# Shaping a minibinder against a SnoaL-like domain

A threonine sits on a short loop between two strands of the target, a SnoaL-like domain-containing protein from Actinomycetes. Both ends of a 68-residue minibinder gather around it, while the binder's helices reach the neighboring surface.

Target: MTPAPDTDRLDALEARLESTELALASIRDQLLRATDELAILRLVAAYCPRVDSGDAEGVAELWAADGVYDVDTGVLEGHADLAGMVRGDAHQGLIAHGCGHVPGLPVVLLVGDRAVATGYTQLVVRSSRPGRYTVTRVTANRWELERRGPVDAPDRGWRVVLRTARAVTDDGEGRRLLGRSREG

Starting binder: VRFREDMGPAVKEAEELLSEMLEDYRRRRRGDDDDDDDYDDDDDGDNFFRYYEKNGLSDEELLMFFMV

Structure prediction before any mutation:
């Protein structure tokens, strides 16, 4: 029995459909990865305007409930510590005087539901000399993040689980932290 | 909040920053030629500098300047 011509066309269409489905899956995966990287960049970027505007709850919400902020001078654990830092007299005095936390664009490493962002923050404080601002501190930051919420939320569920911050000085701690920018 | 030990250099650095901010606060109070008044004394920032001027800050409070 001779194969029908439509059988050969169906085989060709099935092969083309399979190839198209593989390409679409690849494109979807790349797009989801790109949207996760953008969500992580937005999360990390949000710290500076929130902390500079005194938005204590908005700062704390960037961290997971058990999240940690590990700084040169100490450790802040959980939302109460983070919000307390923003509400504290030292920080309130600083923002009332005039400051800006100016972030650099971090390097993001993303694998599944975990990510690391490595970058800089500058603390810029209004000088007593009119019209001048001083960079008082340059800080290396390593942000360790996990997806802790729904992937369909605006932030795609990303939260900070550990932020390590070290001033860039002659003690080398900041430099060593930056040196880990390629580690997951 | 847990503070690290042996942070004397950081305390000194924070004191220097705070001293600069306090001097600016004092200058604004002395040299404000267009608005010489006391109705801004209840501002949160002014309250902080008034408190600091009177009482100082503990080492732990000074170390908070690093926990941005």

All structures and binding effects here are computed estimates, not measurements. Each design makes changes to the template, the best binder so far.

## Design 1: Glu13 to Tyr, Phe66 to Glu, Val68 to Asp

In the template, Glu13 grazes target Thr136, and Phe66 rests on target Thr73 and Arg137. Val68 lies against target His101 and hydrogen-bonds through its backbone to target Tyr69. In this variant, predicted recognition is far poorer, and no reliable complex emerges. Placing charges where hydrophobic side chains packed is a plausible cause.

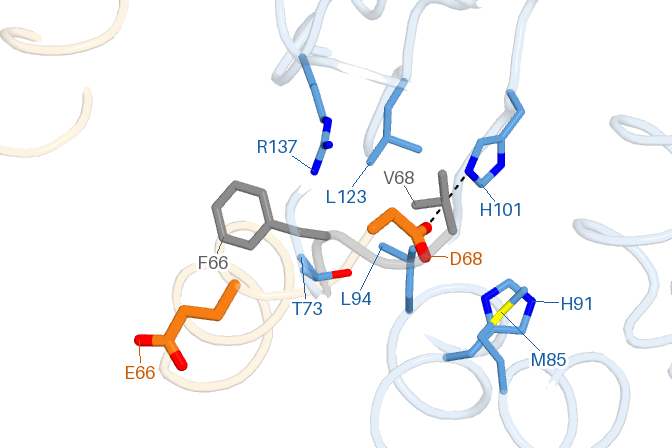
Val68 to Asp and Phe66 to Glu near target Thr73, His101 and Arg137, with old side chains gray, new ones orange and target residues blue. In every panel, a dashed line is a polar contact in that particular model; a bond that most other predictions lack is treated as absent in the text.

## Design 2: Arg4 to Leu, Glu13 to Asp, Arg28 to Lys

Arg4 forms a salt bridge with target Asp70 and hydrogen-bonds to the target backbone from Val71 to Thr73. Glu13 brushes target Thr136, and Arg28 lies near the like-charged target Arg126. When these changes are introduced, predicted binding declines sharply, leaving the pose uncertain. Leucine cannot reproduce arginine's polar bonds, making it the likeliest cause.

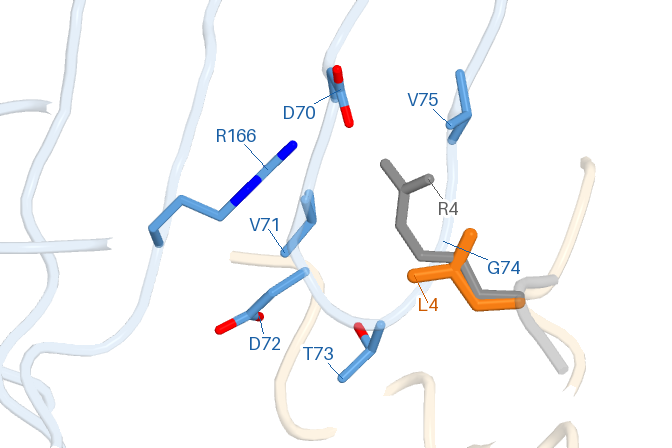
Arg4 to Leu beside target Asp70, Val71, Asp72 and Thr73.

## Design 3: Phe3 to Glu, Phe48 to Tyr, Leu63 to Glu

Phe3 skims target Thr73 and Gly74, Phe48 covers target Asp89 and Gly93, and Leu63 packs against target Thr73. The variant is expected to associate far less readily and has no dependable pose. The new glutamates may be unwelcome near the target's acidic Asp70 and Asp72.

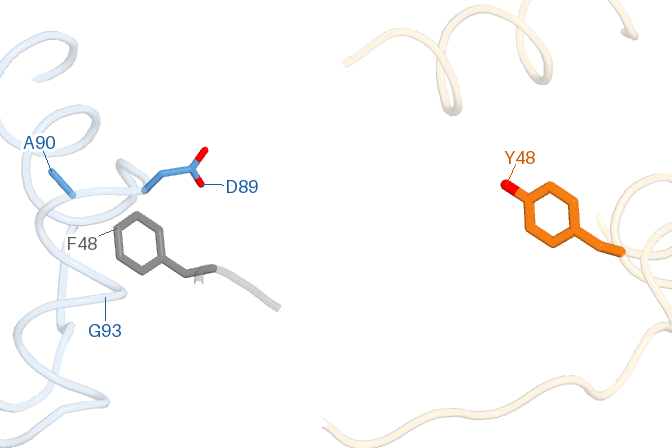
Phe48 to Tyr, overlaid on the template's pose, with target Asp89, Ala90 and Gly93.

## Design 4: Arg2 to Tyr, Arg4 to Glu, Asp24 to Leu

Arg2 pairs backbones with target Val75, while Arg4 and Asp24 form salt bridges with target Asp70 and Arg126, respectively. Predicted recognition is much poorer, with no clear placement. Losing both salt bridges and putting an acid near target Asp70 could explain this.

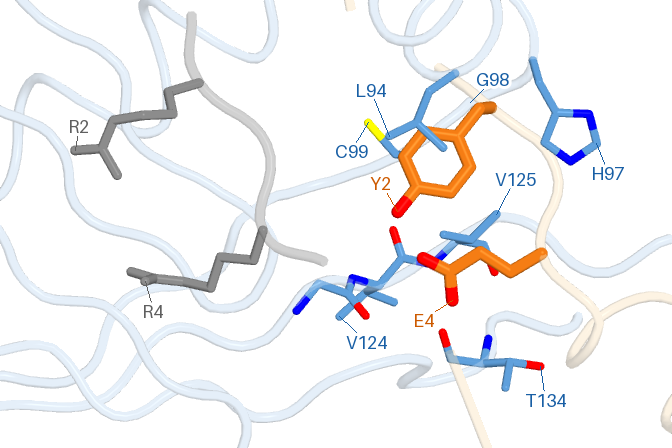
Arg4 to Glu and Arg2 to Tyr, overlaid on the template's pose, with target Leu94, His97, Leu123 and Val125.

## Design 5: Glu13 to Tyr, Arg27 to Asn, Gly45 to Met

Glu13, Arg27 and Gly45 lightly touch target Thr136, Ser128 and Ala96, respectively. With these changes, predicted binding holds roughly steady, and the template stays. Tyr13 hydrogen-bonds to target Thr136 and Arg137, and Met45 meets target Gly93 and Ala96. Losses may offset these gains: Asn27 makes no lasting contact, and Val68 leaves target His101. Tolerance of Tyr13 here points toward positions 66 and 68 in design 1.

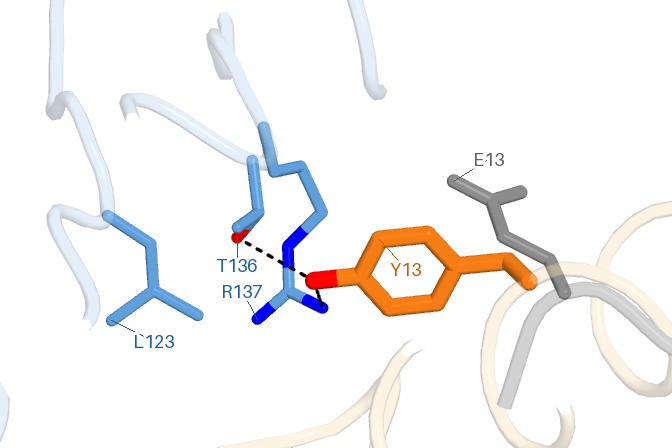
Glu13 to Tyr beside target Leu123, Thr136 and Arg137.

## Design 6: Val1 to Ile, Gly45 to Ala, Phe65 to Leu

Val1 contacts target Leu76 and Asp81, Gly45 grazes target Ala96, and Phe65 rests on target Ala90. The variant is expected to associate about as readily as the template, which is retained. Ile1 keeps valine's contacts, Ala45 settles on target Ala96, and Leu65 reaches target Ala90 and Leu94. These positions apparently accept modest nonpolar substitutions.

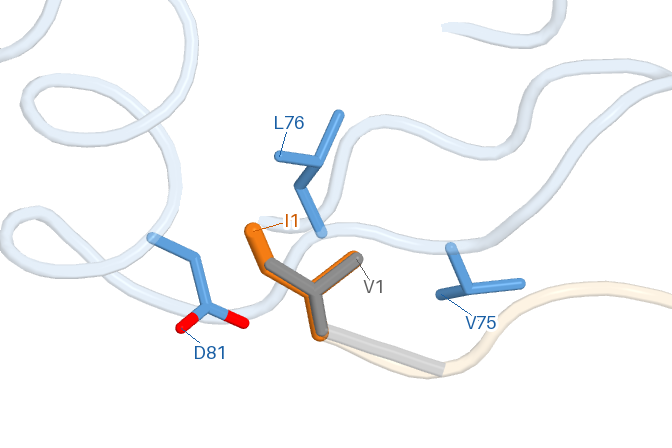
Val1 to Ile with target Val75, Leu76 and Asp81.

## Design 7: Asp24 to Ser, Arg27 to Met, Arg28 to Met

Asp24 lies against target His97 and Ser128 and pairs with target Arg126. Arg28 is also near that arginine, and Arg27 brushes target Ser128. Predicted recognition is far poorer, without a settled pose. Any relief of repulsion at position 28 may be outweighed by losing Asp24's salt bridge.

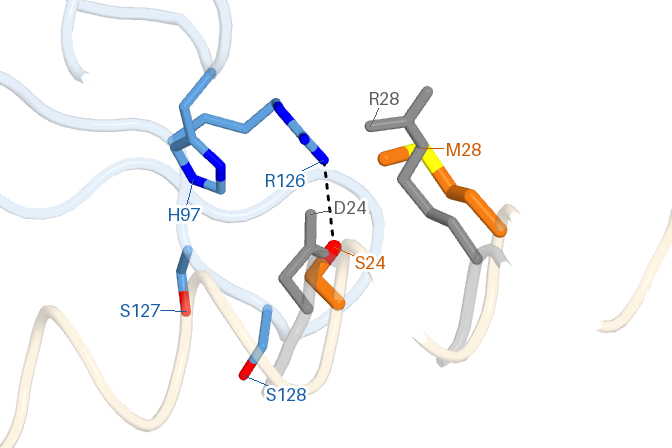
Asp24 to Ser and Arg28 to Met near target His97, Arg126 and Ser128.

## Design 8: Phe49 to Tyr, Glu61 to Ala, Met67 to Lys

Phe49 leans on target His97, and Glu61 sits near the like-charged target Asp89. Met67 nestles among target Val71, Thr73, Gly74 and Leu76. When the changes are introduced, predicted binding falls steeply and no trustworthy complex forms. Lysine's charge probably suits methionine's largely nonpolar surroundings poorly.

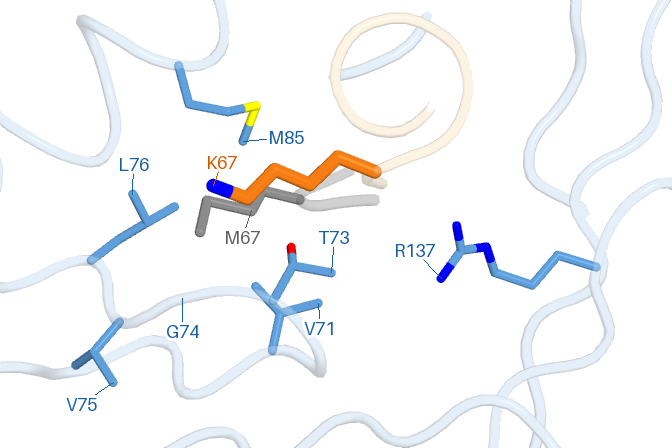
Met67 to Lys among target Val71, Thr73, Gly74 and Leu76.

## Design 9: Glu20 to Asp

Glu20, on the binder's first helix, only just reaches target Ser128. The variant is expected to associate more readily and becomes the template. Asp20 packs against that serine and hydrogen-bonds to both its side chain and backbone. Being one methylene shorter, aspartate apparently holds its carboxylate at a better distance. Elsewhere, Glu23 settles on the same serine and Glu13 gains a salt bridge with target Arg137.

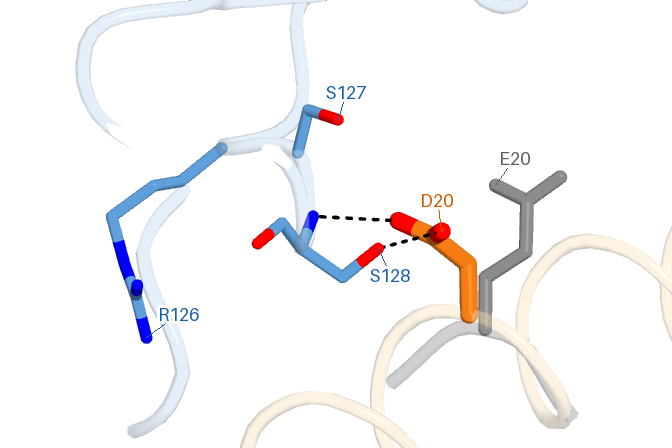
Glu20 to Asp beside target Arg126, Ser127 and Ser128.

## Design 10: Phe48 to Gln, Phe66 to Asn, Val68 to Ile

Phe48 covers target Asp89 and Gly93, and Phe66 now rests on target Leu123, Thr136 and Arg137. Val68 fits among target Val51, Met85, His91 and His101. Predicted recognition is much poorer, and the pose is unresolved. The amides sacrifice aromatic packing, and isoleucine may crowd the pocket.

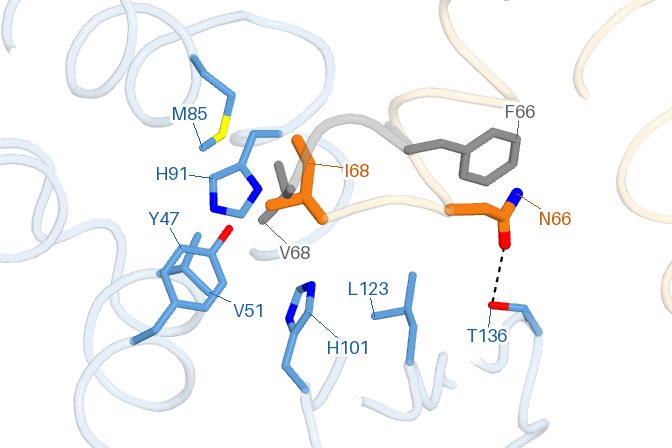
Val68 to Ile and Phe66 to Asn with target Val51, Met85, His101 and Leu123.

## Design 11: Val1 to Ile, Met7 to Leu, Val68 to Ala

Val1 touches target Leu76 and Asp81, and Met7 touches target Asp72 and Thr73. Val68 fills its pocket, with backbone hydrogen bonds to target Tyr47 and Tyr69. With these changes, predicted binding improves, and all are carried forward. Ile1 preserves its contacts, and Leu7 keeps target Thr73. Ala68 retains the backbone bonds and still packs against target Met85 and His101. A smaller terminal residue may seat more easily, although its contribution is not isolated.

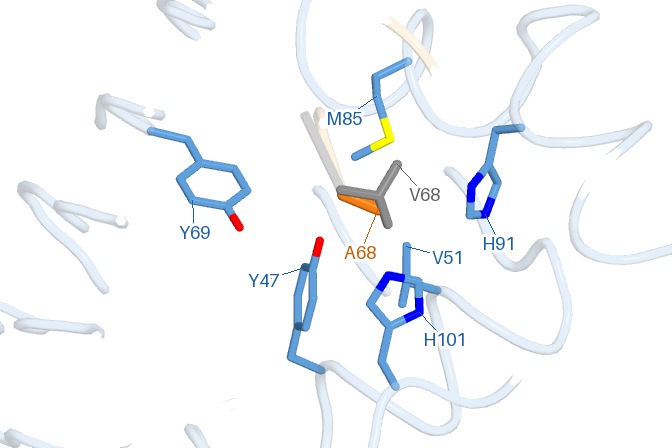
Val68 to Ala with target Tyr47, Tyr69, Met85 and His101.

## Design 12: Asp37 to Ser, Gly45 to Ala, Tyr52 to Val

Asp37 and Tyr52 have no persistent target contact, while Gly45 skims target Ala96. The variant is expected to associate more readily and becomes the template. Ser37 and Val52 remain off the interface. Ala45 packs against target Ala96 and may steady the binder's second helix. However, it brought no net gain in design 6, so contacts alone do not explain the result.

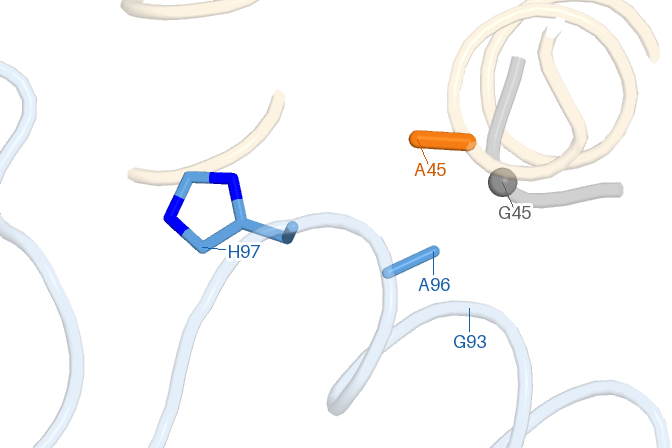
Gly45 to Ala beside target Gly93, Ala96 and His97.

## Design 13: Leu7 to Val, Glu23 to Asp, Phe48 to Tyr

Leu7 rests on target Thr73, Glu23 on target Ser128, and Phe48 on target Asp89, Ala90 and Gly93. Predicted recognition about equals that of the template, which stays. The shorter Val7 and Asp23 only brush the target, while Tyr48 preserves the ring's contacts. This suggests that the glutamates were the greater problem in design 3.

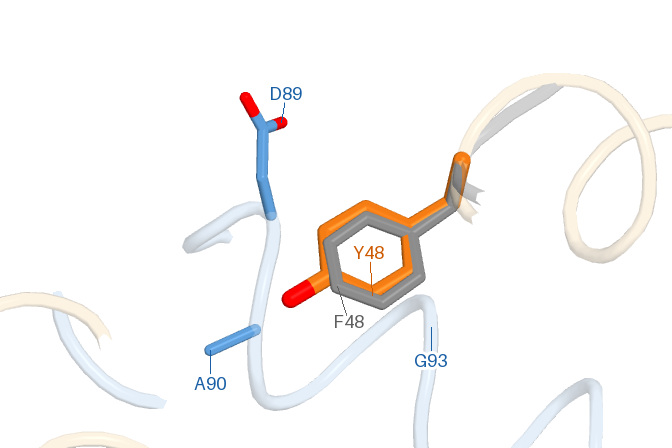
Phe48 to Tyr against target Asp89, Ala90 and Gly93.

## Design 14: Glu16 to Ala

Glu16 makes no lasting contact with the target. When alanine is introduced, predicted binding holds steady, and the template is kept. Ala16 also stays clear of the target, which probably explains the tolerance.

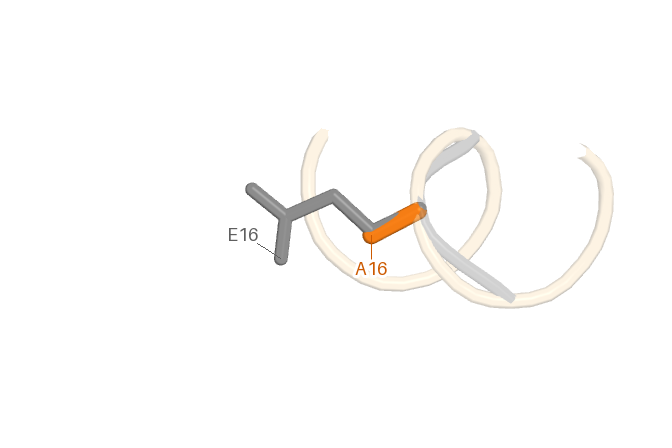
Glu16 to Ala, with no target residue close enough to draw.

## Design 15: Asp34 to Gly

Asp34 lies in an acidic binder loop, without stable target contact. The variant is expected to associate about as readily, so the template stands. Gly34 adds no contact, and one charge fewer here seems to matter little.

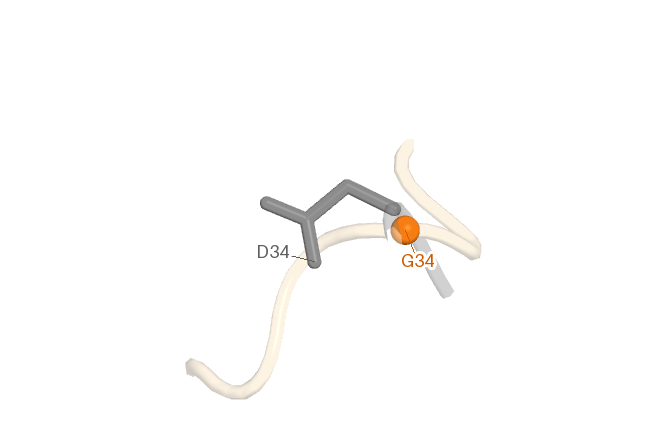
Asp34 to Gly, with no target residue within drawing range.

## Design 16: Leu17 to Phe, Phe49 to Ile, Glu61 to Ser

Leu17 packs against target Val125 and Phe49 against target His97, while Glu61 grazes target Ala90. Predicted recognition is far poorer, with no credible pose, and the changes are discarded. Added bulk at position 17 or loss of the ring at 49 may disrupt the fit.

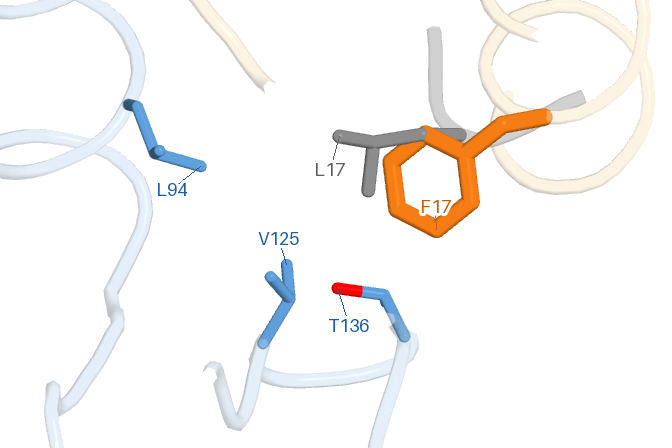
Leu17 to Phe near target Leu94, Val125 and Thr136.

## The resulting binder

Design 12 is the best overall, with a confidently modelled interface and predicted binding far better than at the start. It carries Ile1, Leu7, Asp20, Ser37, Ala45, Val52 and Ala68.

Final binder: IRFREDLGPAVKEAEELLSDMLEDYRRRRRGDDDDDSDYDDDDDADNFFRYVEKNGLSDEELLMFFMA

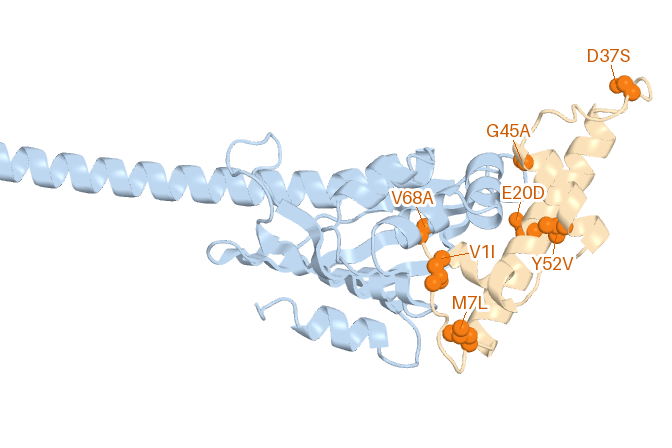
The whole final complex, with the target pale blue, the binder pale orange and side chains that differ from the start as orange spheres.

## What the predictions favor

The predictions favor polar anchors around a nonpolar contact surface. Binder Arg4 pairs with target Asp70 and the backbone around target Thr73, while binder Asp24 pairs with target Arg126. A short acid at binder position 20 suits target Ser128, and this is the only gain traced to a single change.

For packing, they favor binder Leu17 on target Val125, an aromatic ring at 48 over target Gly93, Phe49 on target His97 and Phe66 by target Leu123. Binder Leu63 and Met67 flank target Thr73, and a small nonpolar residue at 68 fits by target Met85 and His101.

The changes to avoid are removing the salt bridges at binder positions 4 and 24, placing charges at 63 or 66 to 68, and adding bulk at 17 or 68. These cautions are inferences, since each such change came with others.